# Editing a minibinder against an MmcQ/YjbR family protein

An arginine on a loop of the target, an MmcQ/YjbR family DNA-binding protein from Actinomycetes, lay against the second helix of a 76-residue minibinder. That binder was the start of a ranked series of variants, each made from and compared with the best design so far, called the template. The structures were computed, as were the binding outcomes drawn from their interfaces, and nothing was measured.

Target sequence: MAGWDDVRRIALDLPGVVEEDNGRTLSWRVGSTAFAWQRVLRRAERELLGGTAPEGPALGLRTADPAVVDALVLAQPDVYFTVAGYGVHPMVLLRVEAAAVEELDEALTEAWLCRAPRRLREELLGG

Starting binder: MKPEELAFELHETLRAVLEAADDSDGIFSFRFTVGGFPASGSVEFKKGLSRKEKAELVDEILDDKLDEFYKWLKKR

Here is the predicted structure of the unmutated complex.
């Protein structure tokens, strides 16, 4: 199963990605836009999730639209979830410890594609 | 504004409060209103605290405000 070292390695291998550390959490940006971030769940959120809450932060990810969020949660509810506000915005949460590295790779790449400028998307996709 | 949109905005506001705490020494105070929900608080930072230590002091207060927020939402 994946860990935060896998998240960092995958994100930093994508073109133009910068990791930011605000002293509490990490985030990954392409250009001026974050596509992935550590989301610390607050006490009220953890209480609502109960036993499904991850032990540490979740991985926040941009999606193309809210329908993608719904699809991910339906397809893999052990991996993807939402809290208040996610789902209205095209953003989903991922339990890193529940994801295969291959799923992380795909999820981080798709999030990056949502935010990356065309020049960098062409570099990644061989265009 | 829908409850889930208010919750998202509140969480973004809490994040901004934590970021403001990074640059503060002494008494740190905050005050905000989101969708009609008011919140405020203060904490004293002793000299030399790290960002992580400041965040830990502020997080307790913010968690209490978030609990109050969800109770407020249920009453709407």
């Amino acid at each position: 199963m994946a860990g935060w070292d896998d998240v960092r390695r995958i994100a930093l291998d994508l073109p133009g990605v910068v990791e930011e550390d605000n002293g509490r959490t990490l985030s990954w940006r392409v250009g001026s836009t974050a596509f992935a971030w550590q989301r610390v769940l607050r006490r009220a959120e953890r209480e609502l999730l109960g036993g499904t809450a991850p032990e540490g932060p979740a991985l926040g990810l941009r999606t193309a639209d809210p329908a993608v969020v719904d699809a991910l949660v339906l397809a893999q509810p052990d991996v993807y979830f939402t809290v208040a506000g996610y789902g209205v915005h095209p953003m989903v949460l991922l339990r890193v410890e529940a994801a295969a590295v291959e799923e992380l790779d795909e999820a981080l790449t798709e999030a990056w594609l949502c935010r990356a400028p065309r020049r960098l998307r062409e570099e990644l996709l061989g265009g | 504004m829908k409850p889930e949109e208010l919750a998202f905005e509140l969480h973004e506001t809490l994040r901004a409060v934590l970021e403001a705490a990074d640059d503060s020494d002494g008494i740190f105070s905050f005050r905000f209103t989101v969708g009609g929900f008011p919140a405020s608080g203060s904490v004293e930072f002793k000299k030399g605290l790290s960002r992580k230590e400041k965040a830990e002091l502020v997080d307790e207060i913010l968690d209490d405000k978030l609990d109050e927020f969800y109770k407020w939402l249920k009453k709407r």

## Asp22→Leu

Asp22, on the binder's first helix, formed a salt bridge with Arg24 in a target loop. Modelled in complex with the target, the leucine variant was seemingly a far stronger binder, and it became the template.

Leu22 only grazed target Asn22 and Arg24, but Arg24 now paired with binder Asp59. Binder Phe8 also gained contact with target Tyr86, and binder Arg51 with target Gly23. The benefit probably came from this rearrangement more than from the leucine's own packing.

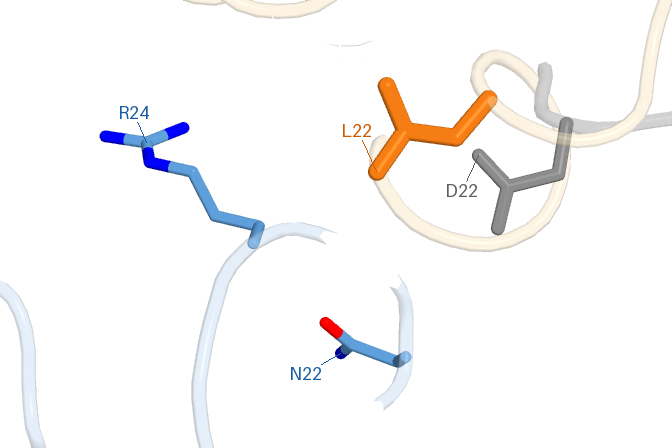
Asp22→Leu beside target Asn22 and Arg24, with the old side chain gray, the new one orange and the target's residues blue. Throughout, dashed lines are the polar contacts of just the one model drawn; only those that persist from model to model count as bonds in the text.

## Phe8→Glu

Phe8, on the binder's first helix, nestled among target Gly85, Tyr86, His89 and Met91. With glutamate in its place, binding was predicted to drop steeply, and the template was kept.

The variant could not be placed reliably on the target. Presumably this patch suited a broad nonpolar ring and offered a carboxylate little in return for shedding its water.

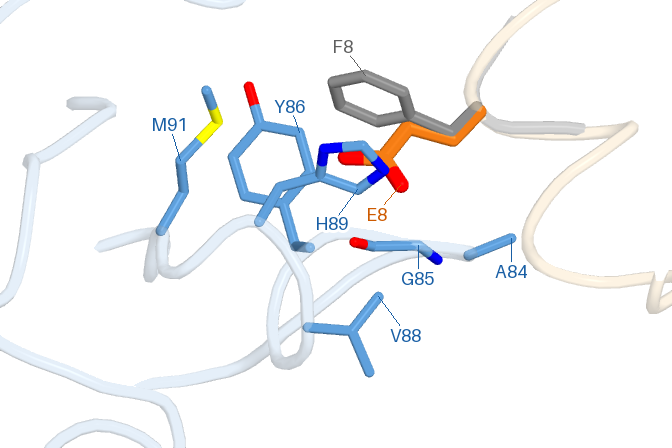
Phe8→Glu laid onto the template's pose, near target Gly85, Tyr86, His89 and Met91.

## Leu66→Ser

Leu66, on the binder's second helix, rested against target Arg42 and Ala44. Applied to the template, the edit to serine strongly favored predicted binding and was carried forward.

Ser66 still touched Arg42 but no longer reached Ala44, and binder Asp63 lost a backbone hydrogen bond to target Arg43. On the first helix, Glu5 gained a hydrogen bond to target His89, while His11 and Glu19 settled against target Arg39 and Asn22, respectively. A smaller side chain may have let the whole binder seat better.

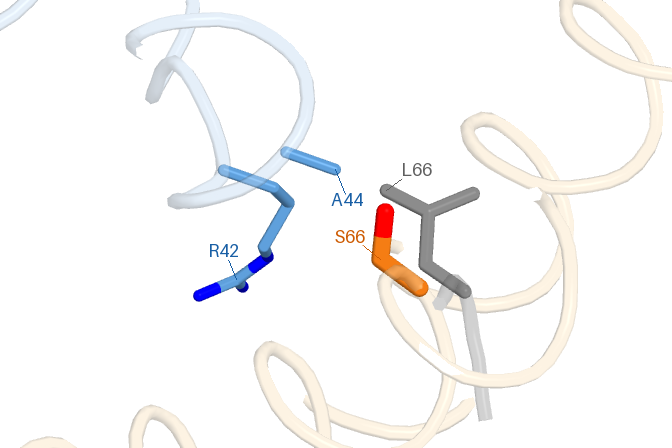
Leu66→Ser with target Arg42 and Ala44.

## Glu19→Asn

Glu19, on the binder's first helix, lay against target Asn22 and hydrogen-bonded to it. Asparagine was evaluated here, and the computed effect on binding was highly unfavorable, so glutamate stayed.

Asn19 kept both interactions, but the pose shifted. Binder Glu5 lost its hydrogen bond to target His89, binder Phe8 left target Gly85, and binder Leu22 moved from target Gly23 to Asn22. The shorter side chain may have pulled the helix out of position, and losing a negative charge near an arginine-rich surface may have added to the cost.

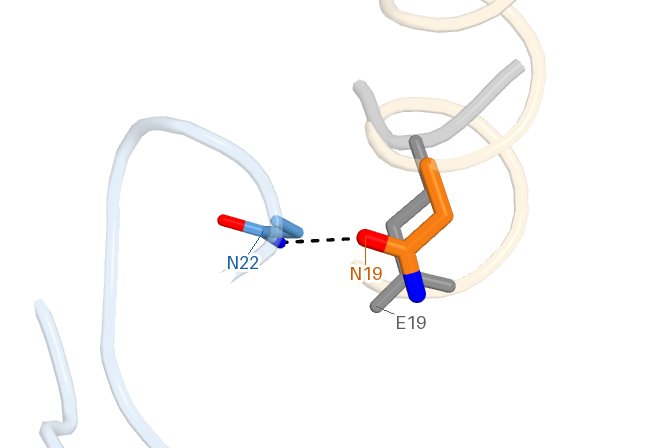
Glu19→Asn with target Asn22.

## His11→Arg

His11, on the binder's first helix, touched target Arg39, Arg42 and Glu45 and hydrogen-bonded to the last. The predicted verdict on the arginine variant was a severely impaired binder, and it was set aside.

No dependable model of the complex emerged. A likely difficulty was placing a long, positively charged side chain between target arginines, where a mostly neutral histidine had fitted.

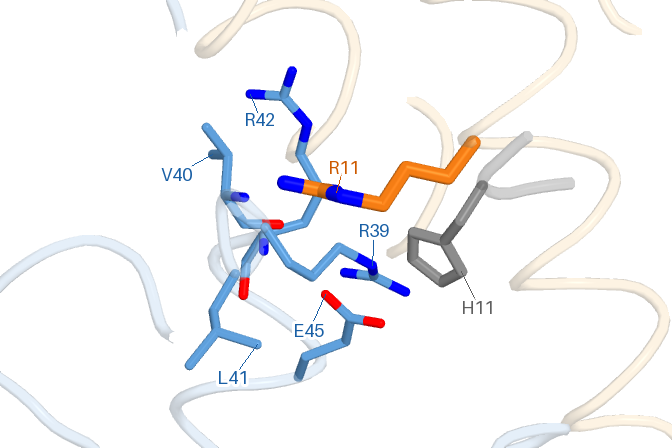
His11→Arg laid onto the template's pose, near target Arg39, Arg42 and Glu45.

## Leu14→Trp

Leu14, on the binder's first helix, made only glancing contact with target Arg42. Relative to the template, tryptophan lowered the predicted affinity and was not retained.

Trp14 scarcely touched Arg42 either, and binder His11 lost its contact with that arginine. Binder Glu4, Ala7 and Phe8 made new contacts around target Ala84 and Gly85, evidently without compensating. The large ring may have disturbed its neighbors while burying little target surface itself.

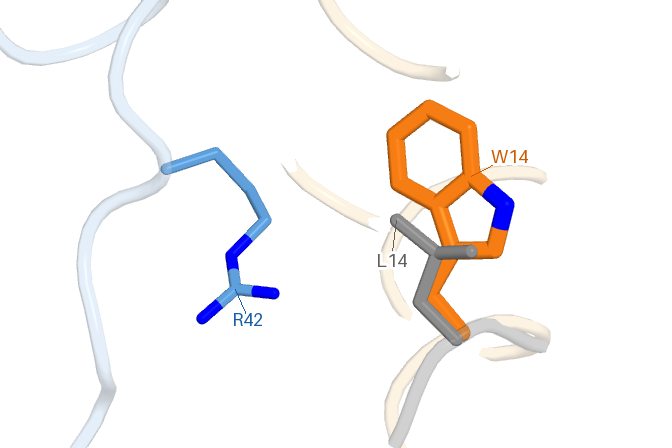
Leu14→Trp with target Arg42.

## His11→Glu

Glutamate next replaced binder His11, amid target Arg39, Arg42 and Glu45. In the modelled complex this variant seemed about as good a binder as the template, which stayed in place.

Glu11 formed a salt bridge with Arg39 but also sat near the like charge of Glu45, and binder Glu19 lost its hold on target Asn22. Attraction and repulsion plausibly cancelled in this region of mixed charge.

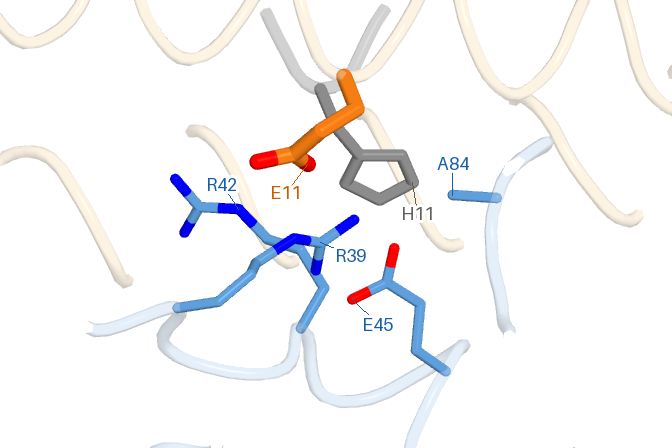
His11→Glu with target Arg39, Arg42, Glu45 and Ala84.

## Ser66→Phe

Binder Ser66 touched only Arg42 on the target. When it was changed to phenylalanine, predicted binding went down, so serine remained.

Phe66 reached target Glu45 as well as Arg42. Binder His11 lost its contacts with both and hydrogen-bonded to target Arg39 instead. Since serine also outranked leucine, the simplest reading was that bulky hydrophobic side chains fitted this position poorly.

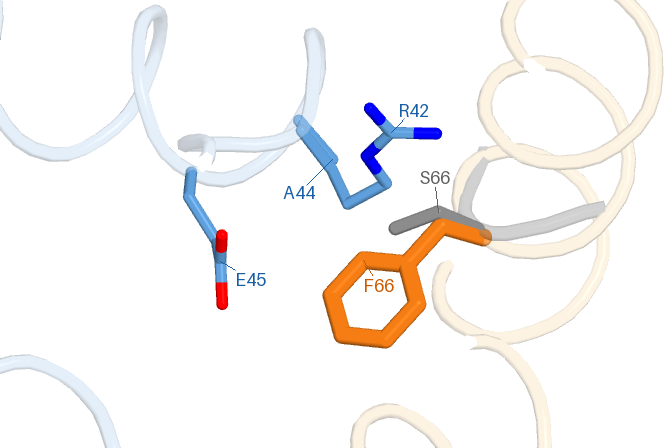
Ser66→Phe with target Arg42, Ala44 and Glu45.

## Glu4→Asp

Glu4, near the start of the binder's first helix, leaned on target Ala84. Shortening it to aspartate was essentially neutral for predicted binding, and the template was unchanged.

Asp4 kept the Ala84 contact. Binder Glu5 lost its hydrogen bond to target His89, and binder His11 its packing against target Arg39, at no evident cost. This edge of the interface seemed to accept either acid.

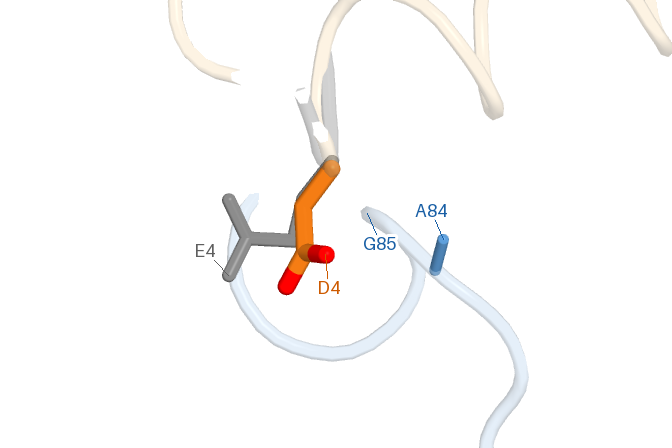
Glu4→Asp with target Ala84 and Gly85.

## Asp59→Gln

Asp59, on the binder's second helix, formed salt bridges with target Arg24 and Arg42. When glutamine was assessed for its effect on binding, the prediction was strongly unfavorable, and the edit was dropped.

The variant's placement was too uncertain for contacts to be read. Glutamine can hydrogen-bond but carries no charge, so it probably could not replace a carboxylate held between neighboring arginines.

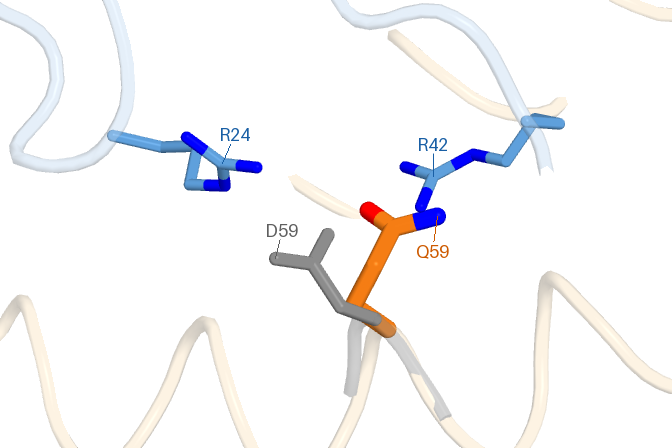
Asp59→Gln laid onto the template's pose, with target Arg24 and Arg42.

## Leu18→Ala

Leu18, on the binder's first helix, lay against target Arg24. The computed verdict on the alanine variant was a roughly equivalent binder, and the template kept its leucine.

Ala18 just brushed target Arg24 and Arg42. Binder His11 and Glu19 lost hydrogen bonds, while binder Glu4, Ala7 and Phe8 gained contacts around target Ala84 and Gly85. Either the leucine contributed little, or those gains offset its removal.

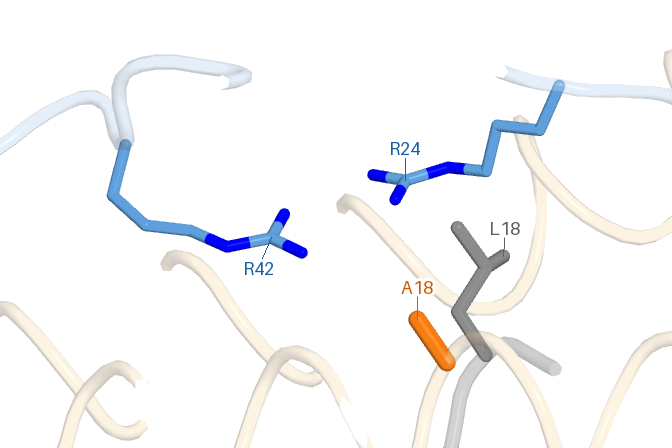
Leu18→Ala with target Arg24 and Arg42.

## Asp67→Leu

Asp67, on the binder's second helix, made a salt bridge with Arg43 in a target helix. With leucine there, the expected affinity fell far below that of the template, which was retained.

The prediction gave no trustworthy binding arrangement. Leucine could not pair with the arginine, and nearby binder Asp64, another partner of Arg43, was apparently not enough to cover the loss.

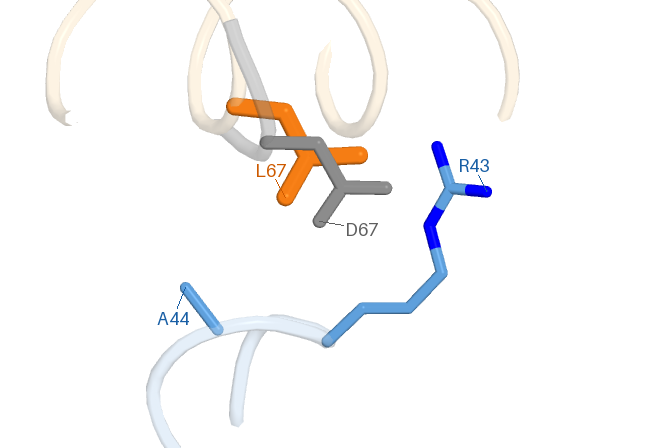
Asp67→Leu with target Arg43 and Ala44.

## Arg15→Glu

Arg15, on the binder's first helix, had no consistent contact with the target. Modelled in the complex, the glutamate variant appeared to be a stronger binder, and it became the template.

Glu15 formed salt bridges with target Arg24 and Arg42. Binder Ala7 gained contact with target Ala84, and binder His11 left target Arg42 and Glu45 for a hydrogen bond to Arg39. Reversing the charge likely turned a repulsion into an attraction, at a position that had looked idle from its contacts alone.

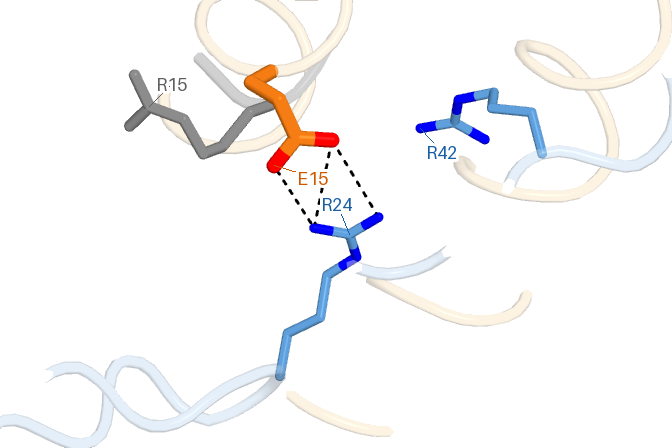
Arg15→Glu with target Arg24 and Arg42.

## Asp63→Tyr

Asp63, on the binder's second helix, formed a salt bridge with target Arg42, lay against Arg43 and hydrogen-bonded to that residue's backbone. With tyrosine substituted, binding was predicted to fall sharply, so aspartate stayed.

No convincing pose was found for the variant. A compact carboxylate can engage an arginine and a backbone amide at once, whereas the uncharged ring probably gave up that pairing and crowded the site.

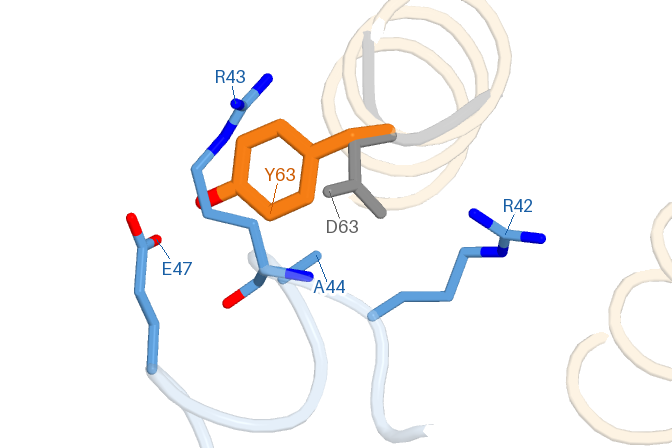
Asp63→Tyr laid onto the template's pose, with target Arg42, Arg43, Ala44 and Glu47.

## His11→Arg, revisited

In the template carrying Glu15, binder His11 touched and hydrogen-bonded to target Arg39. Applied in this setting, the edit to arginine again disfavored predicted binding and was not kept, though the penalty was smaller than before.

This time the contacts could be read. Arg11 formed a salt bridge with target Glu45 and a hydrogen bond to the backbone of target Val40, but it lay close to target Arg24, Arg39 and Arg42. Repulsion probably outweighed the new bonds, perhaps softened by the negative charge of Glu15 one turn away.

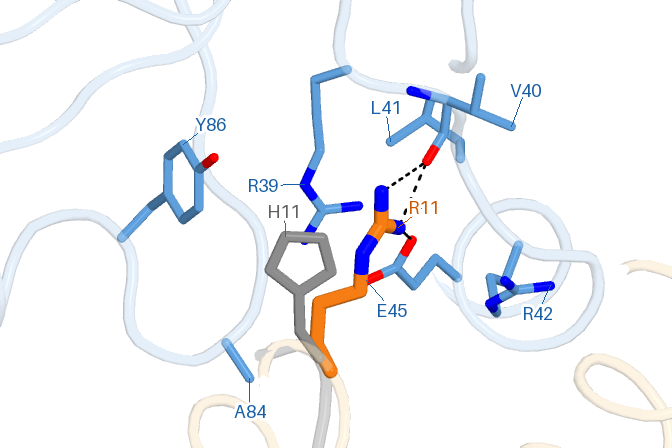
His11→Arg with target Arg39, Val40, Arg42 and Glu45.

## Glu56→Val

Glu56, on the binder's second helix, made no lasting contact with the target. Valine was evaluated in its place, and the call on predicted binding was neutral, leaving the template as it was.

Val56 did not engage the target either. This suggested that an acid's value depended on its position more than on its share of the binder's net charge.

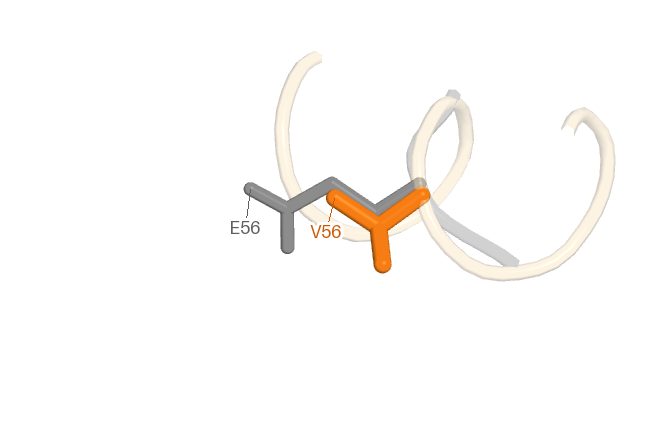
Glu56→Val, with no target residue close enough to be drawn.

## The resulting design

The best design overall carried Asp22→Leu, Leu66→Ser and Arg15→Glu. It ranked far above the start in predicted binding, and its interface was modelled with confidence.

Final binder: MKPEELAFELHETLEAVLEAALDSDGIFSFRFTVGGFPASGSVEFKKGLSRKEKAELVDEILDDKSDEFYKWLKKR

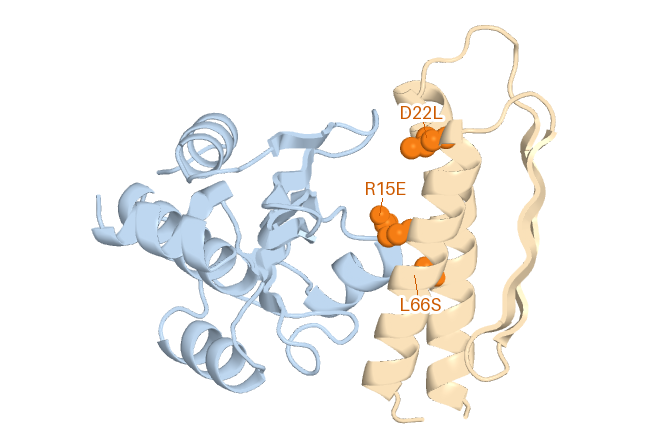
The whole final complex, with the target pale blue, the binder pale orange and the side chains that differ from the start as orange spheres.

## What this target wants from a binder

Above all, the predictions favored carboxylates facing target Arg24, Arg42 and Arg43. Binder Glu15 and Asp59 each paired with Arg24 and Arg42, Asp63 engaged Arg42 and the backbone of Arg43, and Asp64 and Asp67 paired with Arg43. The uncharged replacements tried at binder positions 59, 63 and 67 were all very costly, as was asparagine in place of Glu19.

They also favored the aromatic ring of binder Phe8 against target Gly85, Tyr86, His89 and Met91, a small side chain at binder position 66, and leucine over aspartate at 22, probably for indirect reasons. Histidine and glutamate ranked alike at binder position 11, and the edits at 4, 18 and 56 made little difference. The binder features to avoid, on these predictions, were arginine at 11 or 15, an acid at 8, tryptophan at 14 and a bulky hydrophobic side chain at 66.